# Mutations in a nanobody directed at a bacterial STAS domain-containing protein

Target, a bacterial STAS domain-containing protein: MNKPVECHIRVDPPWLMINPVGYFAEALGKKLTESVKAVNLQGLKYVIFDFSEAPVVNSNGLAALIDICENLQDTHHLEIGFCKMSNLVLEAFQIAGMNQVGTLFATVEEAKAYFGS

Starting nanobody, numbered sequentially along the chain: DVQLVESGGGLVQPGGSLRLSCAASGDISSFVLMGWYRQAPGKQRELVATIFSDGDIHYADSVKGRFTISRDNAKNTVYLQMNSLRPEDTAVYYCNALRLSSGGRYEDYWGQGTLVTVSS

In silico complex, binder last:
Amino acid sequence: MNKPVECHIRVDPPWLMINPVGYFAEALGKKLTESVKAVNLQGLKYVIFDFSEAPVVNSNGLAALIDICENLQDTHHLEIGFCKMSNLVLEAFQIAGMNQVGTLFATVEEAKAYFGS
Amino acid sequence: DVQLVESGGGLVQPGGSLRLSCAASGDISSFVLMGWYRQAPGKQRELVATIFSDGDIHYADSVKGRFTISRDNAKNTVYLQMNSLRPEDTAVYYCNALRLSSGGRYEDYWGQGTLVTVSS
């Protein structure tokens, strides 16, 4: 009874909006990698992850997320925001030091205000 | 700005107890989580215990049943009661907090650490 994983991407320059859906493990990590690879990144400055529908992450999913974020930063110079994390995701992010990868926000609106100012 | 100051570390015999305190210089009502991490020489830093603002508590398996985390909002202090201490608990213990700012950004704070030595 595995719930399917999804990765919703919306391009709204200068924003890349990413909404992972489901258990953020290896399968969702692979889906995210494939989905981001298909995006034309020209004109984008910021990536916003919305975790409202991905309330749990494991170590494999987190490793994939870090790899994707580092690629976006290093090769495309995008700034990363993480939004709407559950308590479990916040704890996992704290353990992993995800504040070294991107900036953590309570809401998408606050992330946009921060980057757009 | 927020400062976290740990205290209560020291030298203790196996089977003994210590209580660590983490005093925050500011109001901890805006903290979404506070916790304790430890780092032994030559090892990676590891989670010991986390307390969330909603009262949820998580422990590492290695300390469950022996350590208790608690929070006193009136004193702006988080505690770690460590019982049945073992030599493997020897480490520098760090207090950590994640604060939600008025602008909605999470801010990370770390104390300087307090040394716990459990001598066999």

All structures and binding outcomes described here were computed predictions, not measurements.

## V32L and H58Y

In prediction, V32L with H58Y appeared highly detrimental to binding. In the parent, the starting nanobody, V32 in CDR1 made no stable target contact, whereas H58 in CDR2 lay against target L88 and E91 and hydrogen-bonded to the latter. The candidate could not be placed reliably on the target, leaving its contacts unknown.

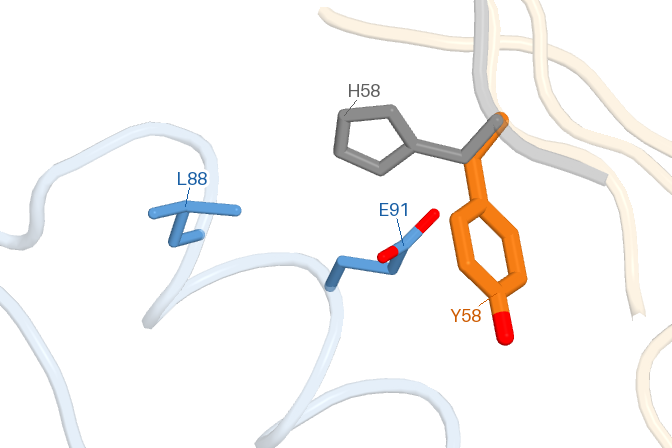
H58Y overlaid on the parent's pose near target L88 and E91, with the old side chain gray, the new one orange and target residues blue. Dashes in these pictures mark polar contacts in a single prediction; the text counts only contacts that most of the models share.

## D54N and H58Y

The D54N/H58Y form was predicted to grip the target less tightly. In CDR2, Y58 still met target L88 but not E91, and N54 lacked the hydrogen bond from D54 to target N87. Binder L33 also left target L90. Either lost hydrogen bond could have contributed.

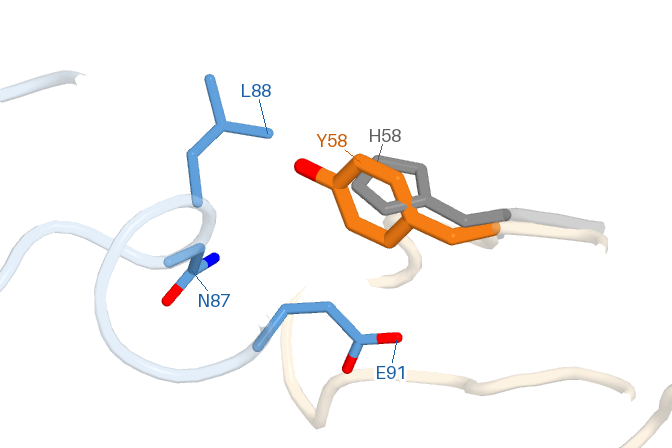
H58Y beside target N87, L88 and E91.

## N96S

With N96S, the binder's predicted engagement was enhanced. N96 in CDR3 had hydrogen-bonded to target Q94, which serine only grazed. Instead, Q94 gained hydrogen bonds to binder Y37 and the A97 backbone, and rested against framework W110. The smaller side chain may have let the glutamine settle among these partners. This candidate became the parent.

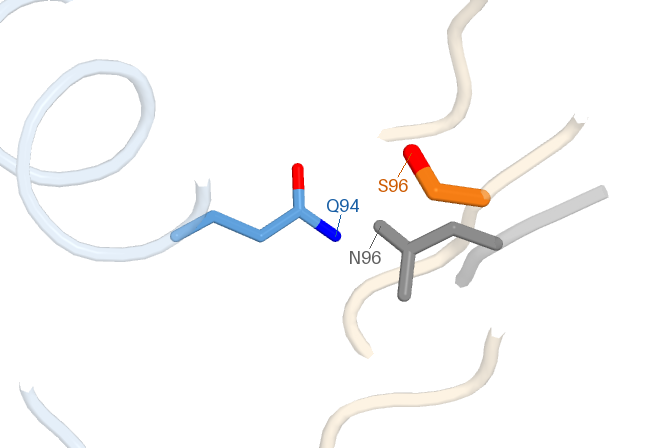
N96S beside target Q94.

## H58Y and S96N

H58Y with the reversion S96N was likely a major setback. Binder N96 regained its hydrogen bond to target Q94, which lost its contacts with binder Y37, A97 and W110. Binder Y58 again touched target L88 without bonding to E91. Both changes plausibly contributed, and the parent kept S96.

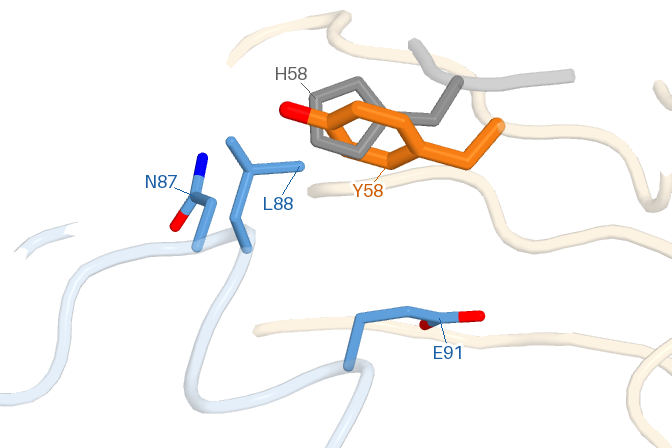
H58Y near target N87, L88 and E91.

## G103D and G104H

In the G103D/G104H variant, modelled recognition was poorer than in the parent. In CDR3, D103 only brushed target Y114, and H104 leaned on target E110 but lacked the backbone hydrogen bond from G104 to target A106. Binder L100 also left A106. Glycine's conformational freedom may help this loop pair with the target backbone.

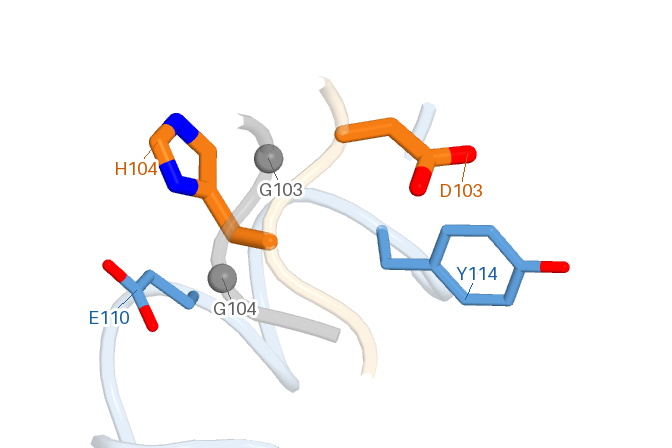
G103D and G104H near target E110 and Y114.

## F52M and D56N

F52M with D56N appeared strongly detrimental to predicted binding. F52 in CDR2 had spanned target N87 and E91, but methionine reached only N87, and N56 lost the faint contact of D56 with that residue. The hydrogen bond from binder D54 to target N87 and packing by binder L47 and H58 also disappeared, suggesting a wider loosening along the target helix.

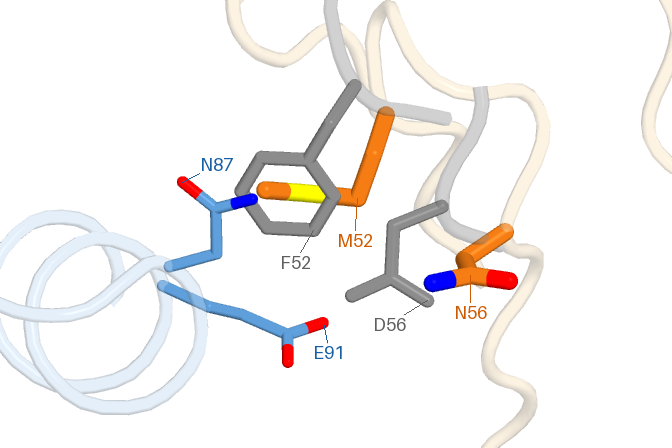
F52M and D56N near target N87 and E91.

## Y106H

The Y106H form was computed to hold the target far less tightly. Y106 in CDR3 had nestled among target M85, L90, L104, F105 and A106, pairing its backbone with that of L104. No reliable binding mode emerged with histidine, which was probably too small and polar for this hydrophobic patch.

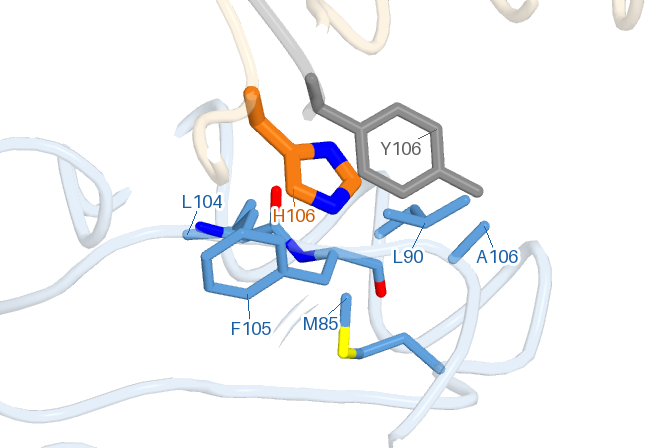
Y106H overlaid on the parent's pose, with target M85, L90, L104, F105 and A106.

## L98F and G103T

When the binder took on L98F and G103T, predicted engagement was impaired. L98 in CDR3 had touched target L90, and phenylalanine extended to Q94 and L104 as well. Binder T103, like glycine, only skimmed target E110. The added packing may have been outweighed by loss of the binder A97 backbone bond to target Q94, or by a stiffer loop.

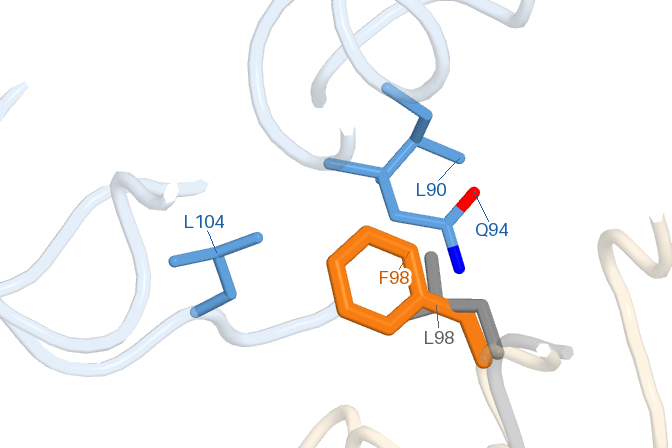
L98F among target L90, Q94 and L104.

## R105M and Y106M

R105M with Y106M was likely a large step backward. Binder M105 kept arginine's contacts with target T103, F105 and Y114. Binder M106 preserved the backbone bond to target L104 but no longer reached M85 or F105. Poorer filling of the hydrophobic patch was a plausible cause, although loss of the arginine's charge could also have mattered.

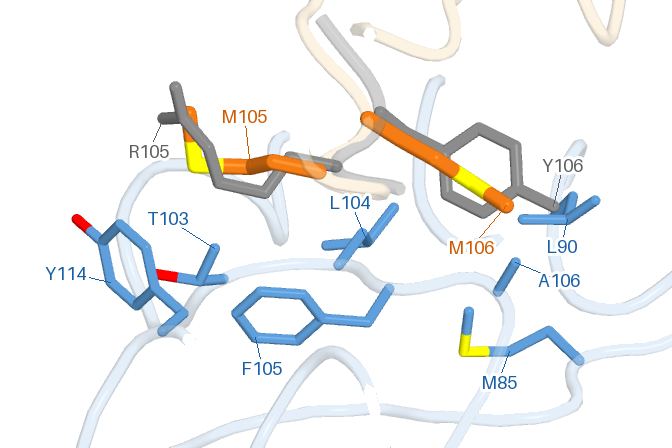
R105M and Y106M with target M85, L90, T103, L104, F105, A106 and Y114.

## T50P and F52I

Predicted recognition by the T50P/F52I variant was much poorer than by the parent. In CDR2, P50 still touched target E91 but, lacking threonine's hydroxyl, offered it no hydrogen bond. Binder I52 contacted only target N87, which lost its bond to binder D54. The target glutamate was thus less well partnered, and proline may also have distorted the binder backbone.

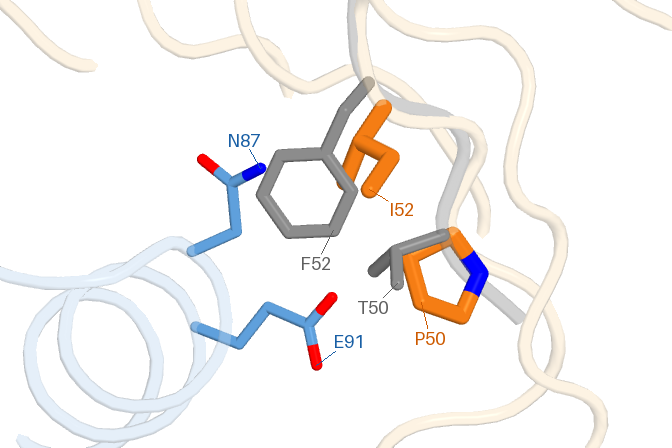
T50P and F52I beside target N87 and E91.

## F52Y and D108N

F52Y with D108N appeared unfavorable for modelled binding. Binder Y52 added a hydrogen bond to target E91, and N108 in CDR3 retained one to target Q94. However, binder D54 and A97 lost their bonds to target N87 and Q94, respectively, and binder H58 left target L88. The new bond apparently did not compensate.

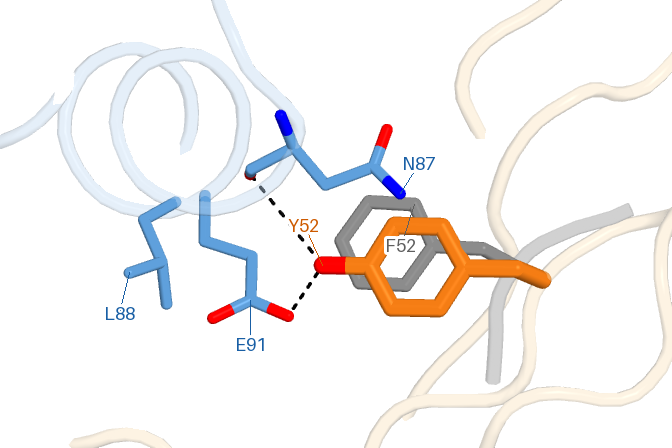
F52Y near target N87, L88 and E91.

## L98Q and G103H

The L98Q/G103H form was expected to grip much less tightly. Binder Q98 made only glancing contact with target L90, Q94 and L104, and binder D108 lost its bond to Q94. Binder H103 remained marginal at target E110. A polar amide probably suited the target leucines poorly, though removal of the loop glycine could have shared responsibility.

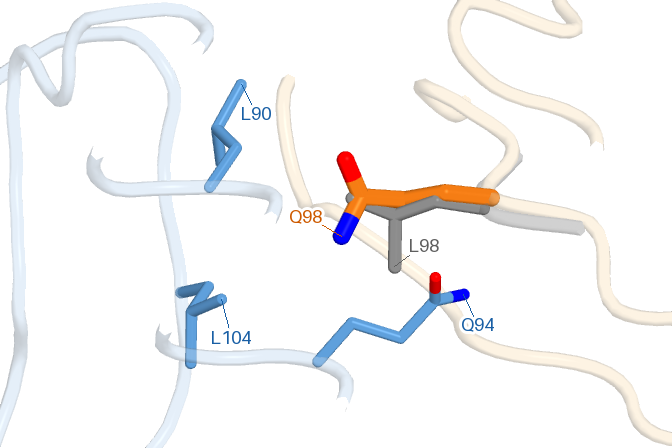
L98Q with target L90, Q94 and L104.

## L33R and L98F

With L33R and L98F, computed engagement was severely impaired. In CDR1, R33 exchanged leucine's contact with target E91 for a hydrogen bond to Q94, while binder F98 again reached target L90, Q94 and L104. Binder A97 lost its bond to Q94, and binder L47 and T50 no longer packed against E91. The larger side chains may have crowded the target glutamine.

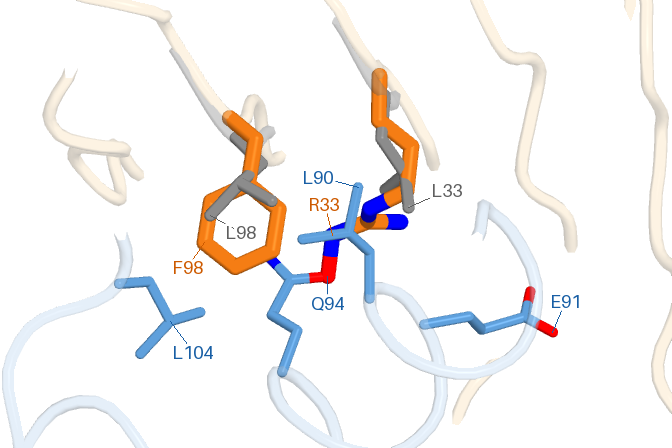
L33R and L98F near target L90, E91, Q94 and L104.

## F52M

F52M alone was likely a setback, though a smaller one than with D56N. Methionine kept contact with target N87 but not E91. Binder H58 also left target L88, and binder A97 lost its bond to target Q94. The cost may have come from these indirect changes more than from the missing ring itself.

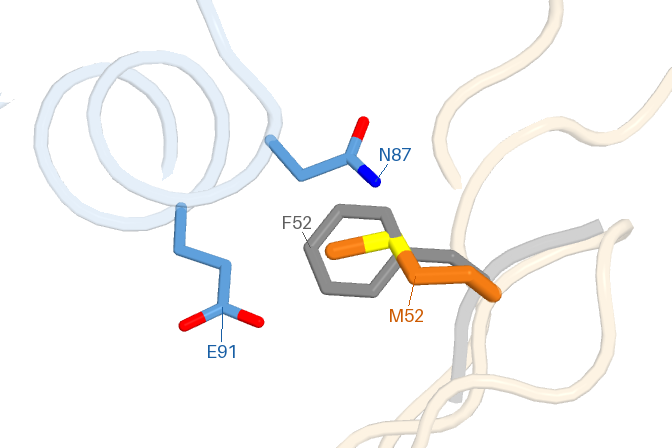
F52M beside target N87 and E91.

## L33F

In the L33F variant, predicted recognition was about equal to the parent's. Binder L33 had touched target E91, and the ring also covered L90 and Q94. Binder S96 gained a hydrogen bond to Q94, while binder D108 switched from target Q94 to N99. The broader contact brought no clear benefit, and the mutation was not retained.

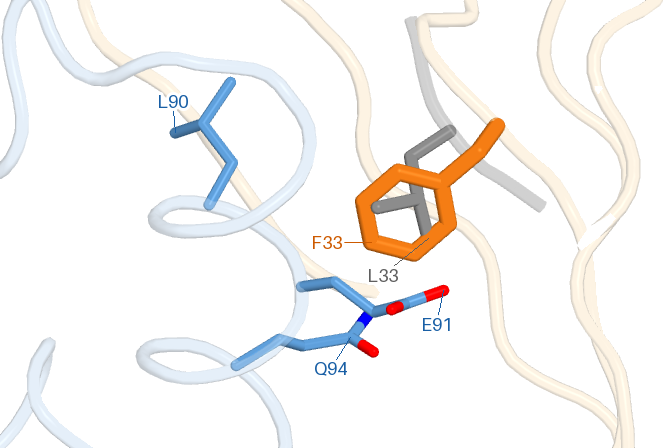
L33F against target L90, E91 and Q94.

## D56G and R105S

D56G with R105S appeared detrimental to computed binding. Binder G56 gave up only a faint contact with target N87, whereas S105 kept target F105 but lost T103 and Y114. Serine was probably too short to span that surface, although its effect was not isolated.

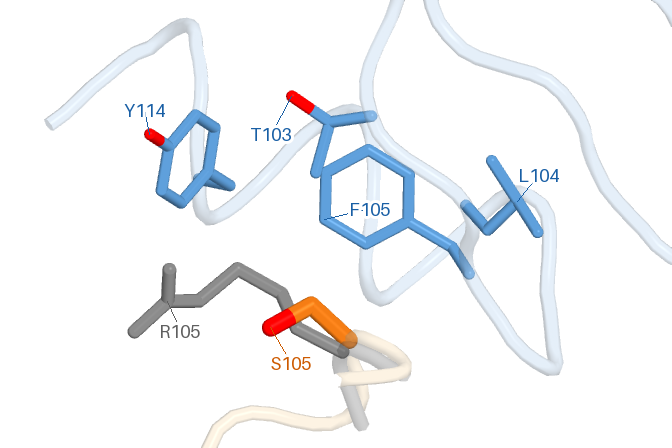
R105S with target T103, L104, F105 and Y114.

## F52S and L98Y

The F52S/L98Y form was predicted to grip the target more tightly. Like phenylalanine, binder Y98 packed against target L90, Q94 and L104, but it also hydrogen-bonded to the backbone of L90 and Q94, and the bond from binder A97 to Q94 survived. Binder S52 scarcely reached target N87, which lost its bond to binder D54 but gained contact with binder L33. Binder S96 bonded to target Q94, and binder D108 moved to target N99.

The tyrosine hydroxyl plausibly anchored the ring to the helix, but neither mutation was tested alone. Both were carried into the new parent.

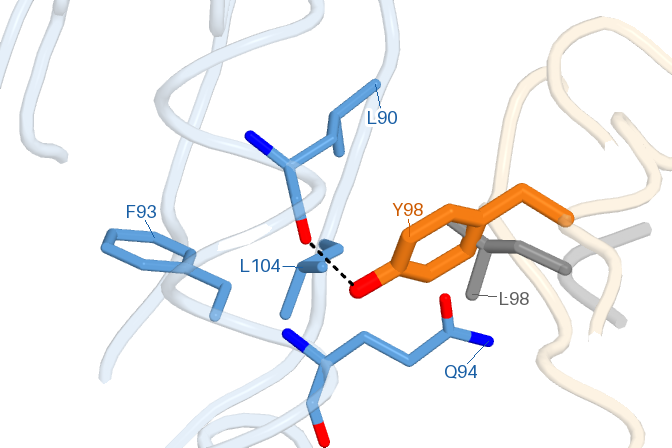
L98Y among target L90, F93, Q94 and L104.

## H58V

When the binder took on H58V, predicted engagement fell sharply. Histidine had rested against target L88 and E91 and hydrogen-bonded to E91; valine hardly reached either, and framework L47 also lost contact with E91. As with tyrosine, the result suggested a need for a donor correctly placed for this carboxylate. The parent kept H58.

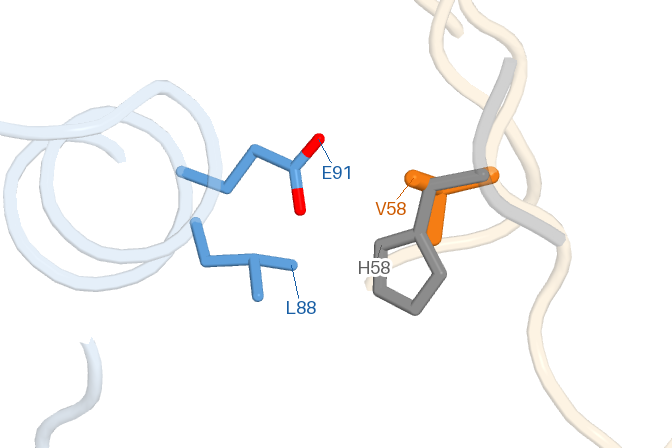
H58V near target L88 and E91.

## Final design and preferences of the target

The best design, predicted to bind better than the start and with a confidently modelled interface, carried F52S, N96S and L98Y: DVQLVESGGGLVQPGGSLRLSCAASGDISSFVLMGWYRQAPGKQRELVATISSDGDIHYADSVKGRFTISRDNAKNTVYLQMNSLRPEDTAVYYCSAYRLSSGGRYEDYWGQGTLVTVSS

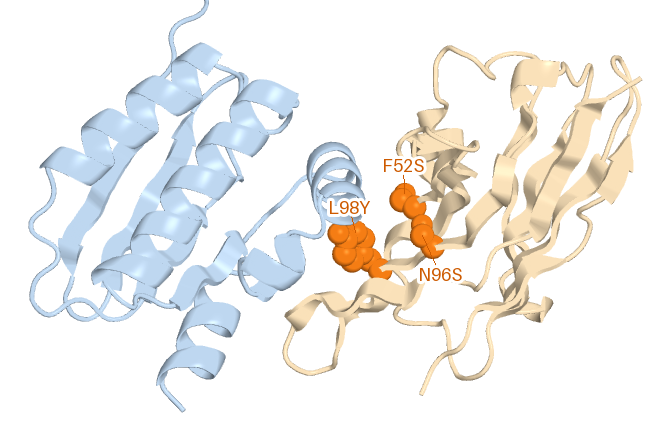
The final complex, with the target pale blue, the binder pale orange and the side chains of F52S, N96S and L98Y as orange spheres.

Around the target strand T103–F105, the predictions favored tyrosine at binder position 106 to fill the hydrophobic patch, a long side chain such as arginine at 105, and glycines at 103 and 104, the latter bonding to the backbone of target A106.

Along the target helix, they favored binder T50 and H58 as hydrogen-bond donors to target E91, with framework Y37, L47 and W110 supplying packing. Near target Q94, they favored a small serine at binder position 96 and a tyrosine at 98 that both packed and bonded to the helix backbone, the latter tested only alongside S52.

They disfavored candidates that removed donors to target E91, replaced binder Y106 or those CDR3 glycines, or lost the bond between binder A97 and target Q94. Added contacts did not by themselves ensure better predicted binding, particularly when existing hydrogen bonds were displaced.